Side-chain edits in a nanobody designed against a DUF3572 protein

The target was a DUF3572 domain-containing protein from Kiloniellaceae, and the sequence used may represent a single domain of it.

Target sequence: MISEKEQAEQLAASALSWIAQDPDRLGRFLAICGVGPAEIRERVGDPAFMGGILDFLLAHEPDLIEFAEWAGVEPSFPMQIRPALPGGEDYHYS

Starting nanobody (VHH) sequence: QVQLVESGGGLVQPGGSLRLSCAASGFTRIPIVMAWFRQAPGKEREGVSWLWTYDDDTTYVDSVKDRFTISRHNANNTVYLQMNMLKPEDTAIYYCAASTTILAKREPSDYDYWGQGTQVTVSS

The site was mostly helical. One stretch of the target supplied A13, L16, S17, A20, Q21, P23 and L26, and another supplied P37, A38, I40, R41 and the loop residue V44. Numbering is sequential along each chain and follows no antibody scheme.

All structures and changes in binding were computed, not measured. Each variant was made from, and compared with, the best nanobody up to that point, called the template.

The first variant carried T101S in CDR3, where the threonine only grazed target S17. Predicted affinity was essentially unchanged, and the edit was not kept. Serine made the same marginal contact, suggesting that the threonine methyl group contributed little.

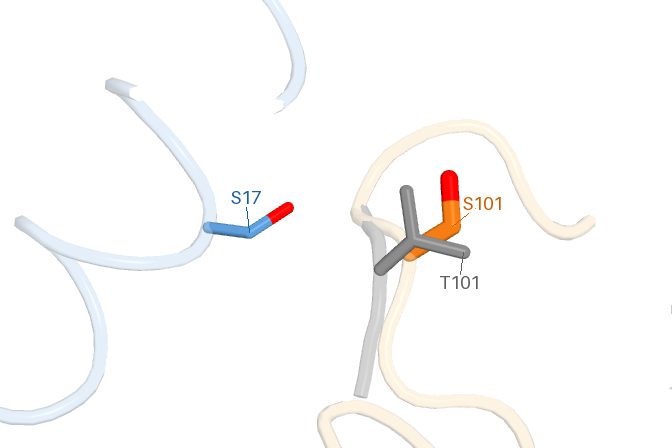
T101S beside target S17, with the old side chain gray, the new one orange and target residues blue. Throughout, dashed lines are the polar contacts of just the one model drawn; only those that persist from model to model count as bonds in the text.

D57H, in CDR2, replaced an aspartate that lay against target R41 and formed a salt bridge with it. The variant ranked better and became the template. Histidine kept the packing without the salt bridge, while binder Y54 gained a hydrogen bond to the backbone of target P37. Because binder D55 already paired with the arginine, a second carboxylate may have been dispensable.

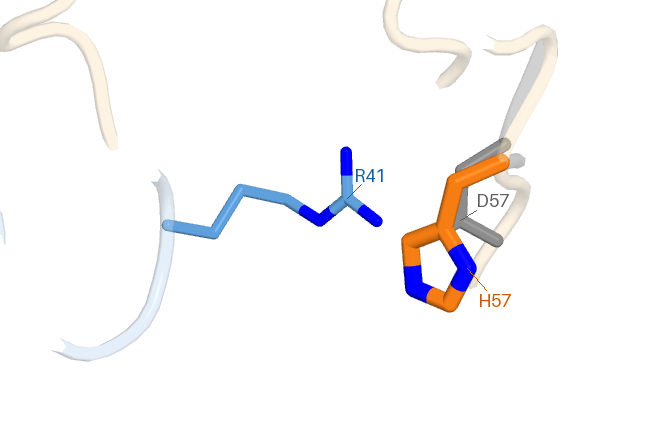
D57H beside target R41.

R29I, I32L, Y54F and D55K were made together. Binder R29 had contacted target W70, and I32 had skimmed target S17, A20 and Q21. Binder Y54 had packed against target A20, L26, P37, I40 and R41, with hydrogen bonds to P37 and R41, both also contacted by binder D55. Predicted affinity decreased sharply, and no reliable binding pose emerged. Losing the tyrosine hydroxyl and placing lysine beside arginine were plausible causes, though neither was isolated.

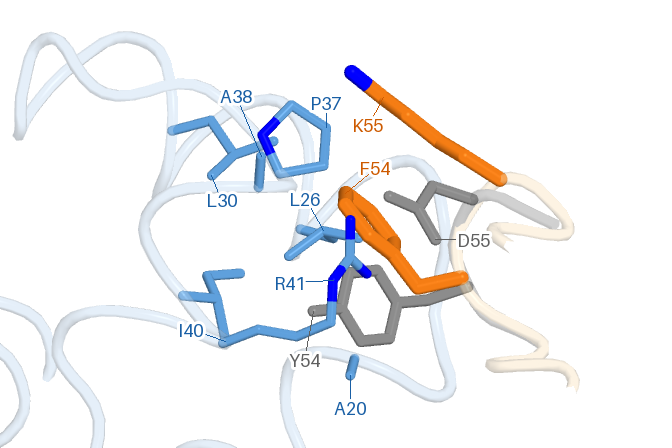
Y54F and D55K overlaid on the template pose, near target L26, P37, I40 and R41.

I30K changed a CDR1 isoleucine that rested against target Q21. The calculation disfavored it. Lysine made a backbone hydrogen bond to that glutamine but lost the packing, which was apparently a poor exchange.

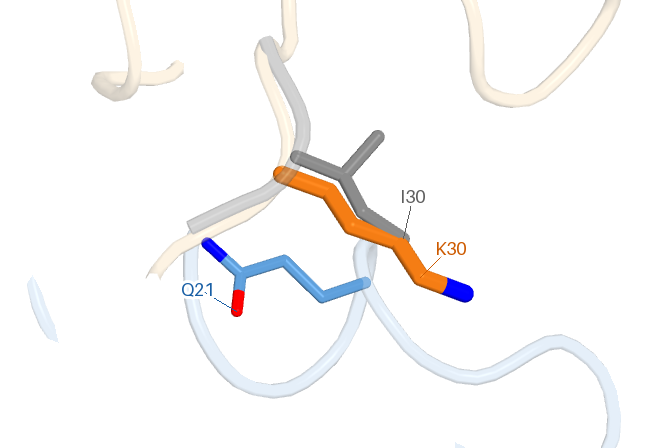
I30K beside target Q21.

T100L altered a CDR3 threonine in slight contact with target S17. The edit was predicted to be harmless but brought no gain and was not retained. Leucine only brushed target S17 and Q21, probably burying little of its added surface, although binder R29 gained contact with that glutamine.

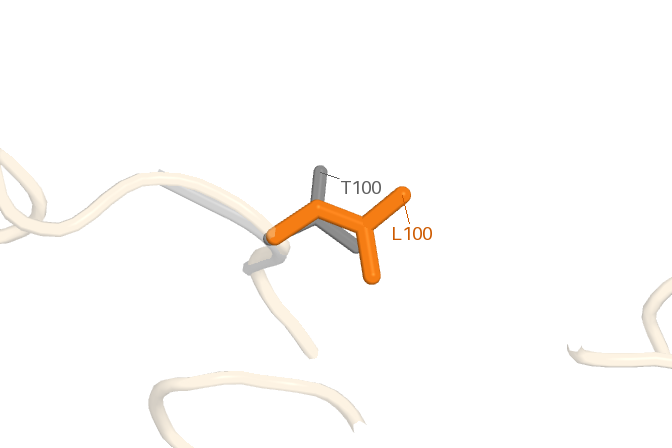
T100L, with no target residue near enough to be drawn.

Y54W enlarged the CDR2 tyrosine that sat among target A20, L26, P37, I40 and R41. This variant was a poorer predicted binder. Tryptophan kept the hydrogen bond to the backbone of target P37 but lost the one to R41 and the contact with A20, while binder R29 shifted from target W70 to Q21. The larger ring apparently could not replace the tyrosine hydroxyl.

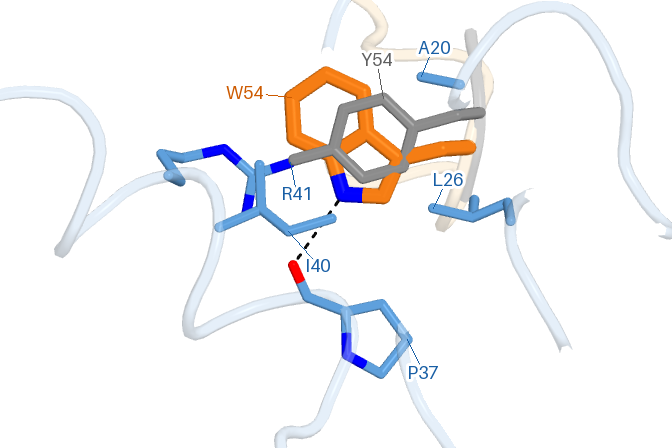
Y54W among target A20, L26, P37, I40 and R41.

The next variant combined R29N, T101S, I102V and L103M. Binder R29 had touched target W70, T101 had grazed target S17, and L103 had covered target A13 and V44. Binder I102 had nestled among target A13, L16, S17, I40 and V44, with a backbone hydrogen bond to S17. Predicted affinity increased, and all four edits entered the template. N29 now lay against target Q21 and the edited CDR3 residues kept their contacts, although binder Y54 lost its contact with target A20 and its hydrogen bond to P37. A better hydrophobic fit was possible, but no single edit could be credited.

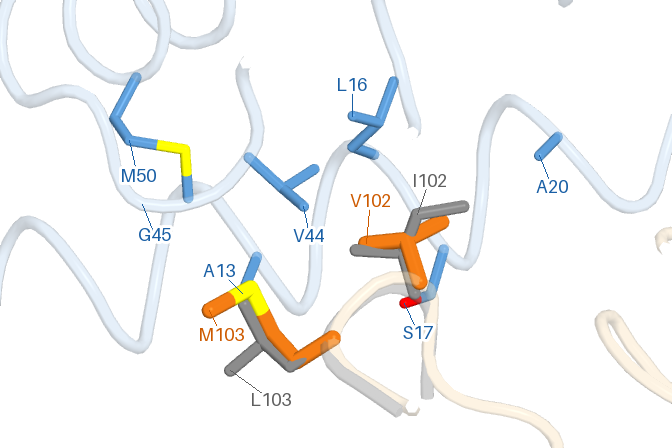
I102V and L103M near target A13, L16, S17 and V44.

N29G removed the side chain that had just settled against target Q21. The calculation favored this edit, and it was carried forward. Glycine itself made little contact, but neighboring I30 gained a backbone-to-backbone hydrogen bond with target Q21 and packing against P23. Binder Y54 gained a hydrogen bond to the backbone of target R41 and lost contact with L26. The flexibility of glycine may have let CDR1 sit closer to the helix.

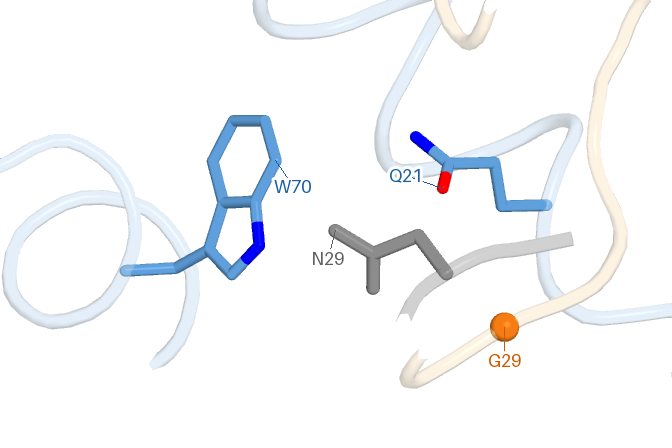
N29G with target Q21 and W70.

V102L lengthened the valine lodged among target A13, L16, S17 and I40. The variant ranked far worse. Leucine kept the backbone hydrogen bond to target S17 but lost contact with A13. Hydrogen bonds also disappeared between binder Y54 and the target R41 backbone, and between binder T100 and target Q21. Since isoleucine had been accommodated here, shape was a likelier cause than size: valine and isoleucine branch at the beta carbon, whereas leucine branches farther out.

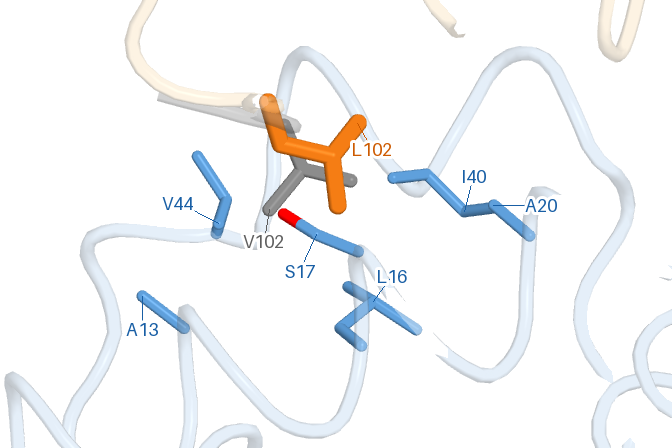
V102L among target A13, L16, S17, A20, I40 and V44.

Y54L replaced the tyrosine that leaned on target P37 and I40 and hydrogen-bonded to both the side chain and backbone of R41. A large decrease in predicted affinity followed. Leucine made neither bond and scarcely reached target L26, P37 and I40. Binder W52 gained contact with target I40, but CDR1 lost contacts with target A20, Q21 and P23, suggesting that the tyrosine helped position the wider interface.

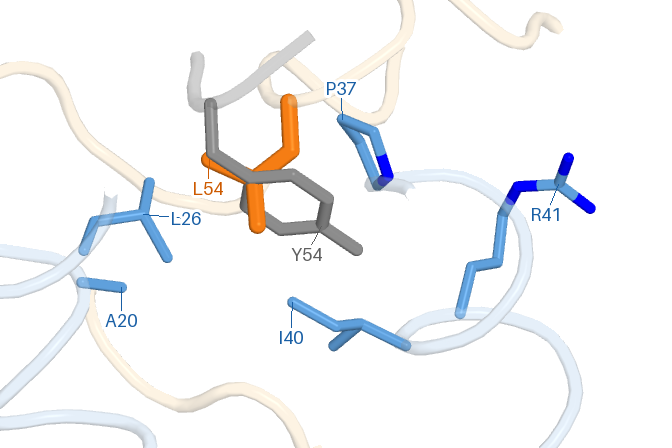
Y54L among target A20, L26, P37, I40 and R41.

I30N, I32H, H57E and M103F spanned all three CDRs. In the template, I30 had engaged target Q21 and P23, I32 target A20 and Q21, H57 target R41, and M103 target A13 and V44. The combination was strongly disfavored by the calculation and could not be placed with confidence. Added polarity in CDR1 or a rigid ring at position 103 might have contributed, but their effects were inseparable.

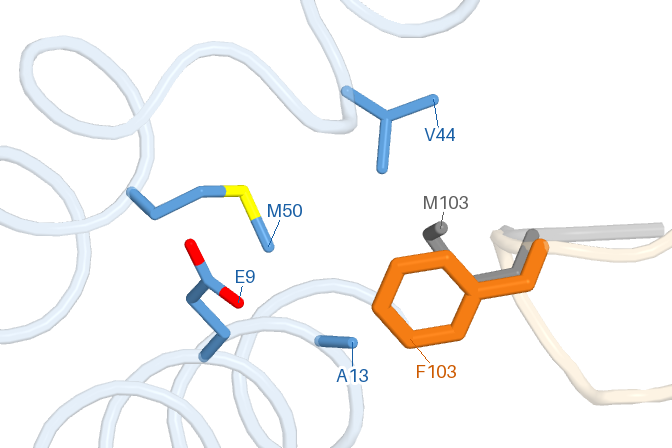
M103F overlaid on the template pose, near target E9, A13, V44 and M50.

Another variant carried G29P, I30L, Y54F and V102Q. Binder G29 and I30 had bordered target Q21, Y54 had hydrogen-bonded to target R41, and V102 had occupied the patch around target L16 and I40. It was a much poorer predicted binder, with no dependable pose. Proline could have restricted the loop, phenylalanine lacked the bonding hydroxyl, and glutamine brought an amide to a largely nonpolar surface; any of these might have mattered.

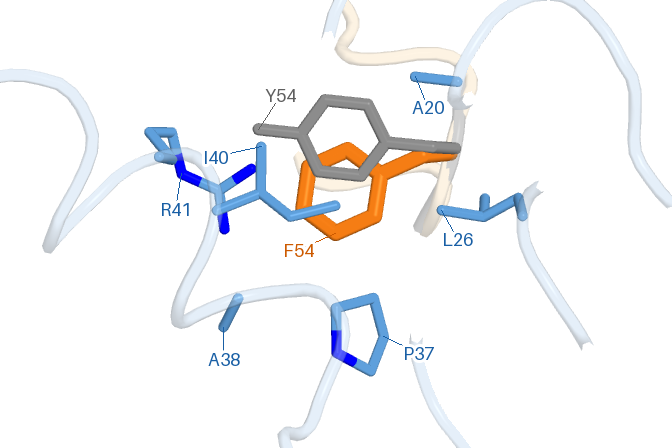
Y54F overlaid on the template pose, near target L26, P37, I40 and R41.

G29Q, I32Y, H57E and V102K were then combined. The glycine and isoleucine had adjoined target Q21, the histidine had rested on target R41, and the valine had filled the hydrophobic patch. Predicted affinity fell steeply, leaving the binding mode uncertain. The cost of burying lysine in that patch was one possible explanation among several.

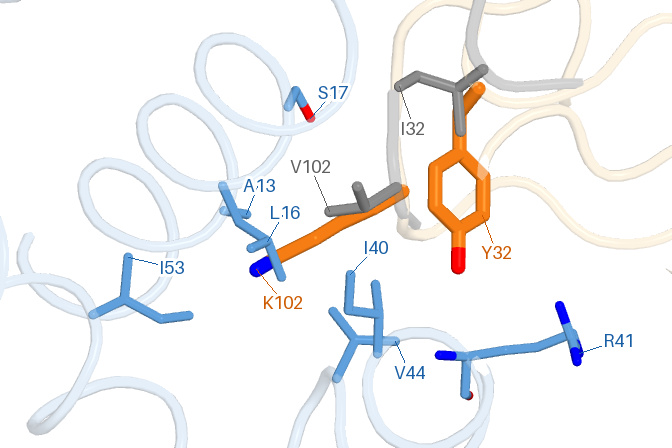
V102K and I32Y overlaid on the template pose, near target A13, L16, S17, I40 and V44.

W52H, H57D, S101N and V102I changed two rings that packed against target R41, a serine at the edge of target S17, and the valine beside target L16. The set ranked far worse and yielded no trustworthy pose. Binder D57 and I102 had both been accommodated in the starting design, which cast suspicion on W52H, S101N or the combination without establishing a cause.

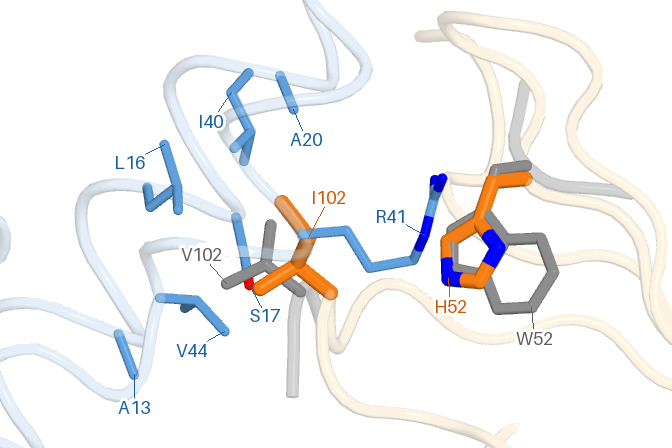
V102I and W52H near target A13, L16, S17, I40 and R41.

D55E extended the aspartate that contacted target P37 and formed a salt bridge with R41. It was predicted to be very harmful, and the complex could not be modelled reliably. Because the charge was conserved, the reach and placement of the carboxylate probably mattered.

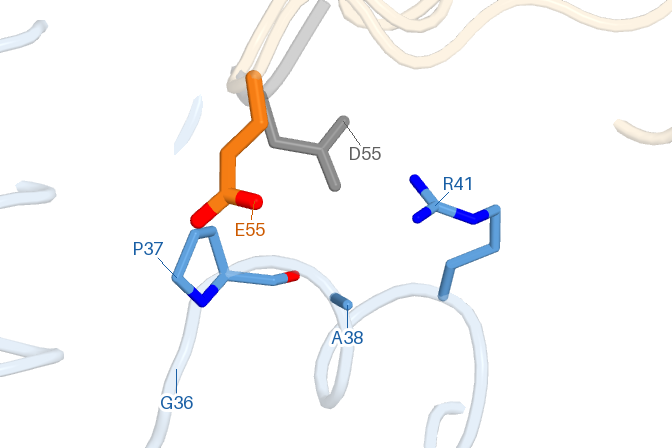
D55E overlaid on the template pose, near target G36, P37, A38 and R41.

D55T exchanged the same aspartate, beside target P37 and R41, for a neutral, branched residue. Predicted affinity decreased greatly, again without a credible pose. Threonine could not form the salt bridge, so the two edits together suggested a need for both short length and negative charge.

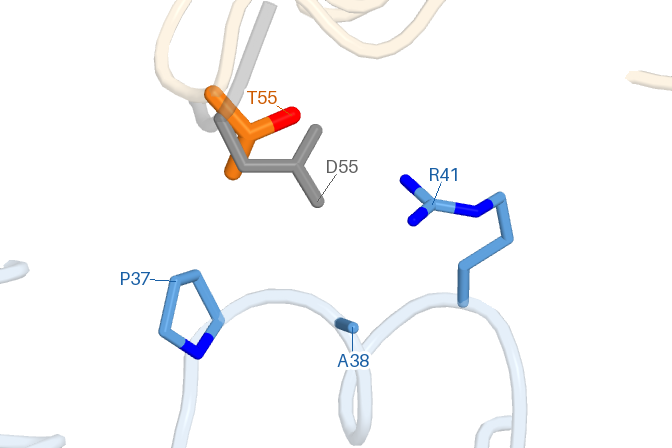
D55T overlaid on the template pose, near target P37, A38 and R41.

I30T, Y54W, D55Y and S101R were introduced together. Binder I30 had contacted target Q21 and P23, Y54 and D55 had held target P37 and R41, and S101 had brushed target S17. The calculation strongly disfavored the variant and gave no well-defined complex. This agreed with the single edits at positions 54 and 55, although the loss could not be apportioned.

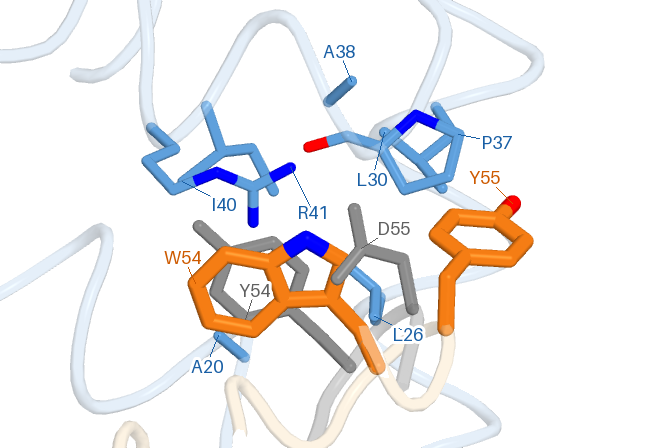
Y54W and D55Y overlaid on the template pose, near target L26, P37, A38, I40 and R41.

V102S put a small polar residue in place of the valine that touched target A13, L16, S17 and I40. The variant ranked far worse, and its pose was unresolved. Serine could in principle have kept the backbone hydrogen bond, so lost hydrophobic packing was the likelier reason.

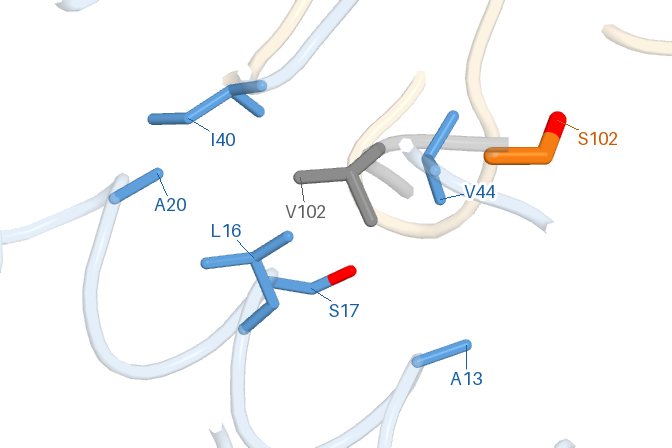
V102S overlaid on the template pose, near target A13, L16, S17, I40 and V44.

The best design overall was the template established by N29G. It differed from the start by R29G, D57H, T101S, I102V and L103M, and was a far better predicted binder with a confidently modelled interface.

Final nanobody sequence: QVQLVESGGGLVQPGGSLRLSCAASGFTGIPIVMAWFRQAPGKEREGVSWLWTYDDHTTYVDSVKDRFTISRHNANNTVYLQMNMLKPEDTAIYYCAASTSVMAKREPSDYDYWGQGTQVTVSS

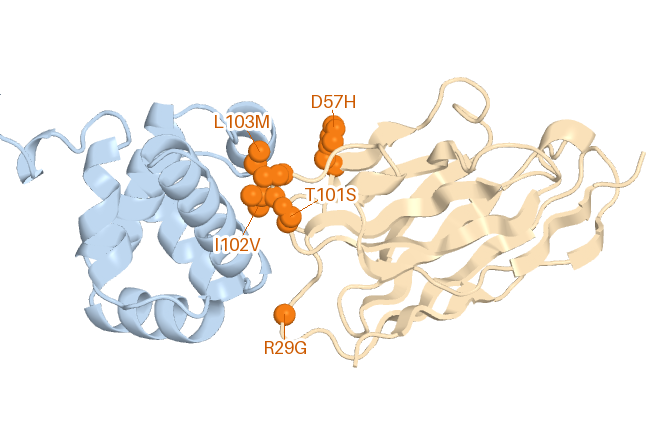
The final complex, with the target pale blue, the binder pale orange and side chains that differ from the start as orange spheres.

The predictions favored a binder with two anchors. One was a beta-branched hydrophobic residue at position 102, valine in the best design, set among target A13, L16 and I40 with its backbone bonded to S17. Next to it, binder M103 covered target A13 and V44. The other was a CDR2 cluster around target P37 and R41: tyrosine at 54 for its ring and hydroxyl, aspartate at 55 for a short salt bridge, and the rings of W52 and H57 against the arginine. In CDR1, glycine at 29 was favored, with isoleucines at 30 and 32 lying along target A20, Q21 and P23. Binder positions 100 and 101 each tolerated the single edit tried. The calculations argued against leucine or serine at 102, tryptophan or leucine at 54, a longer or uncharged residue at 55, and lysine at 30.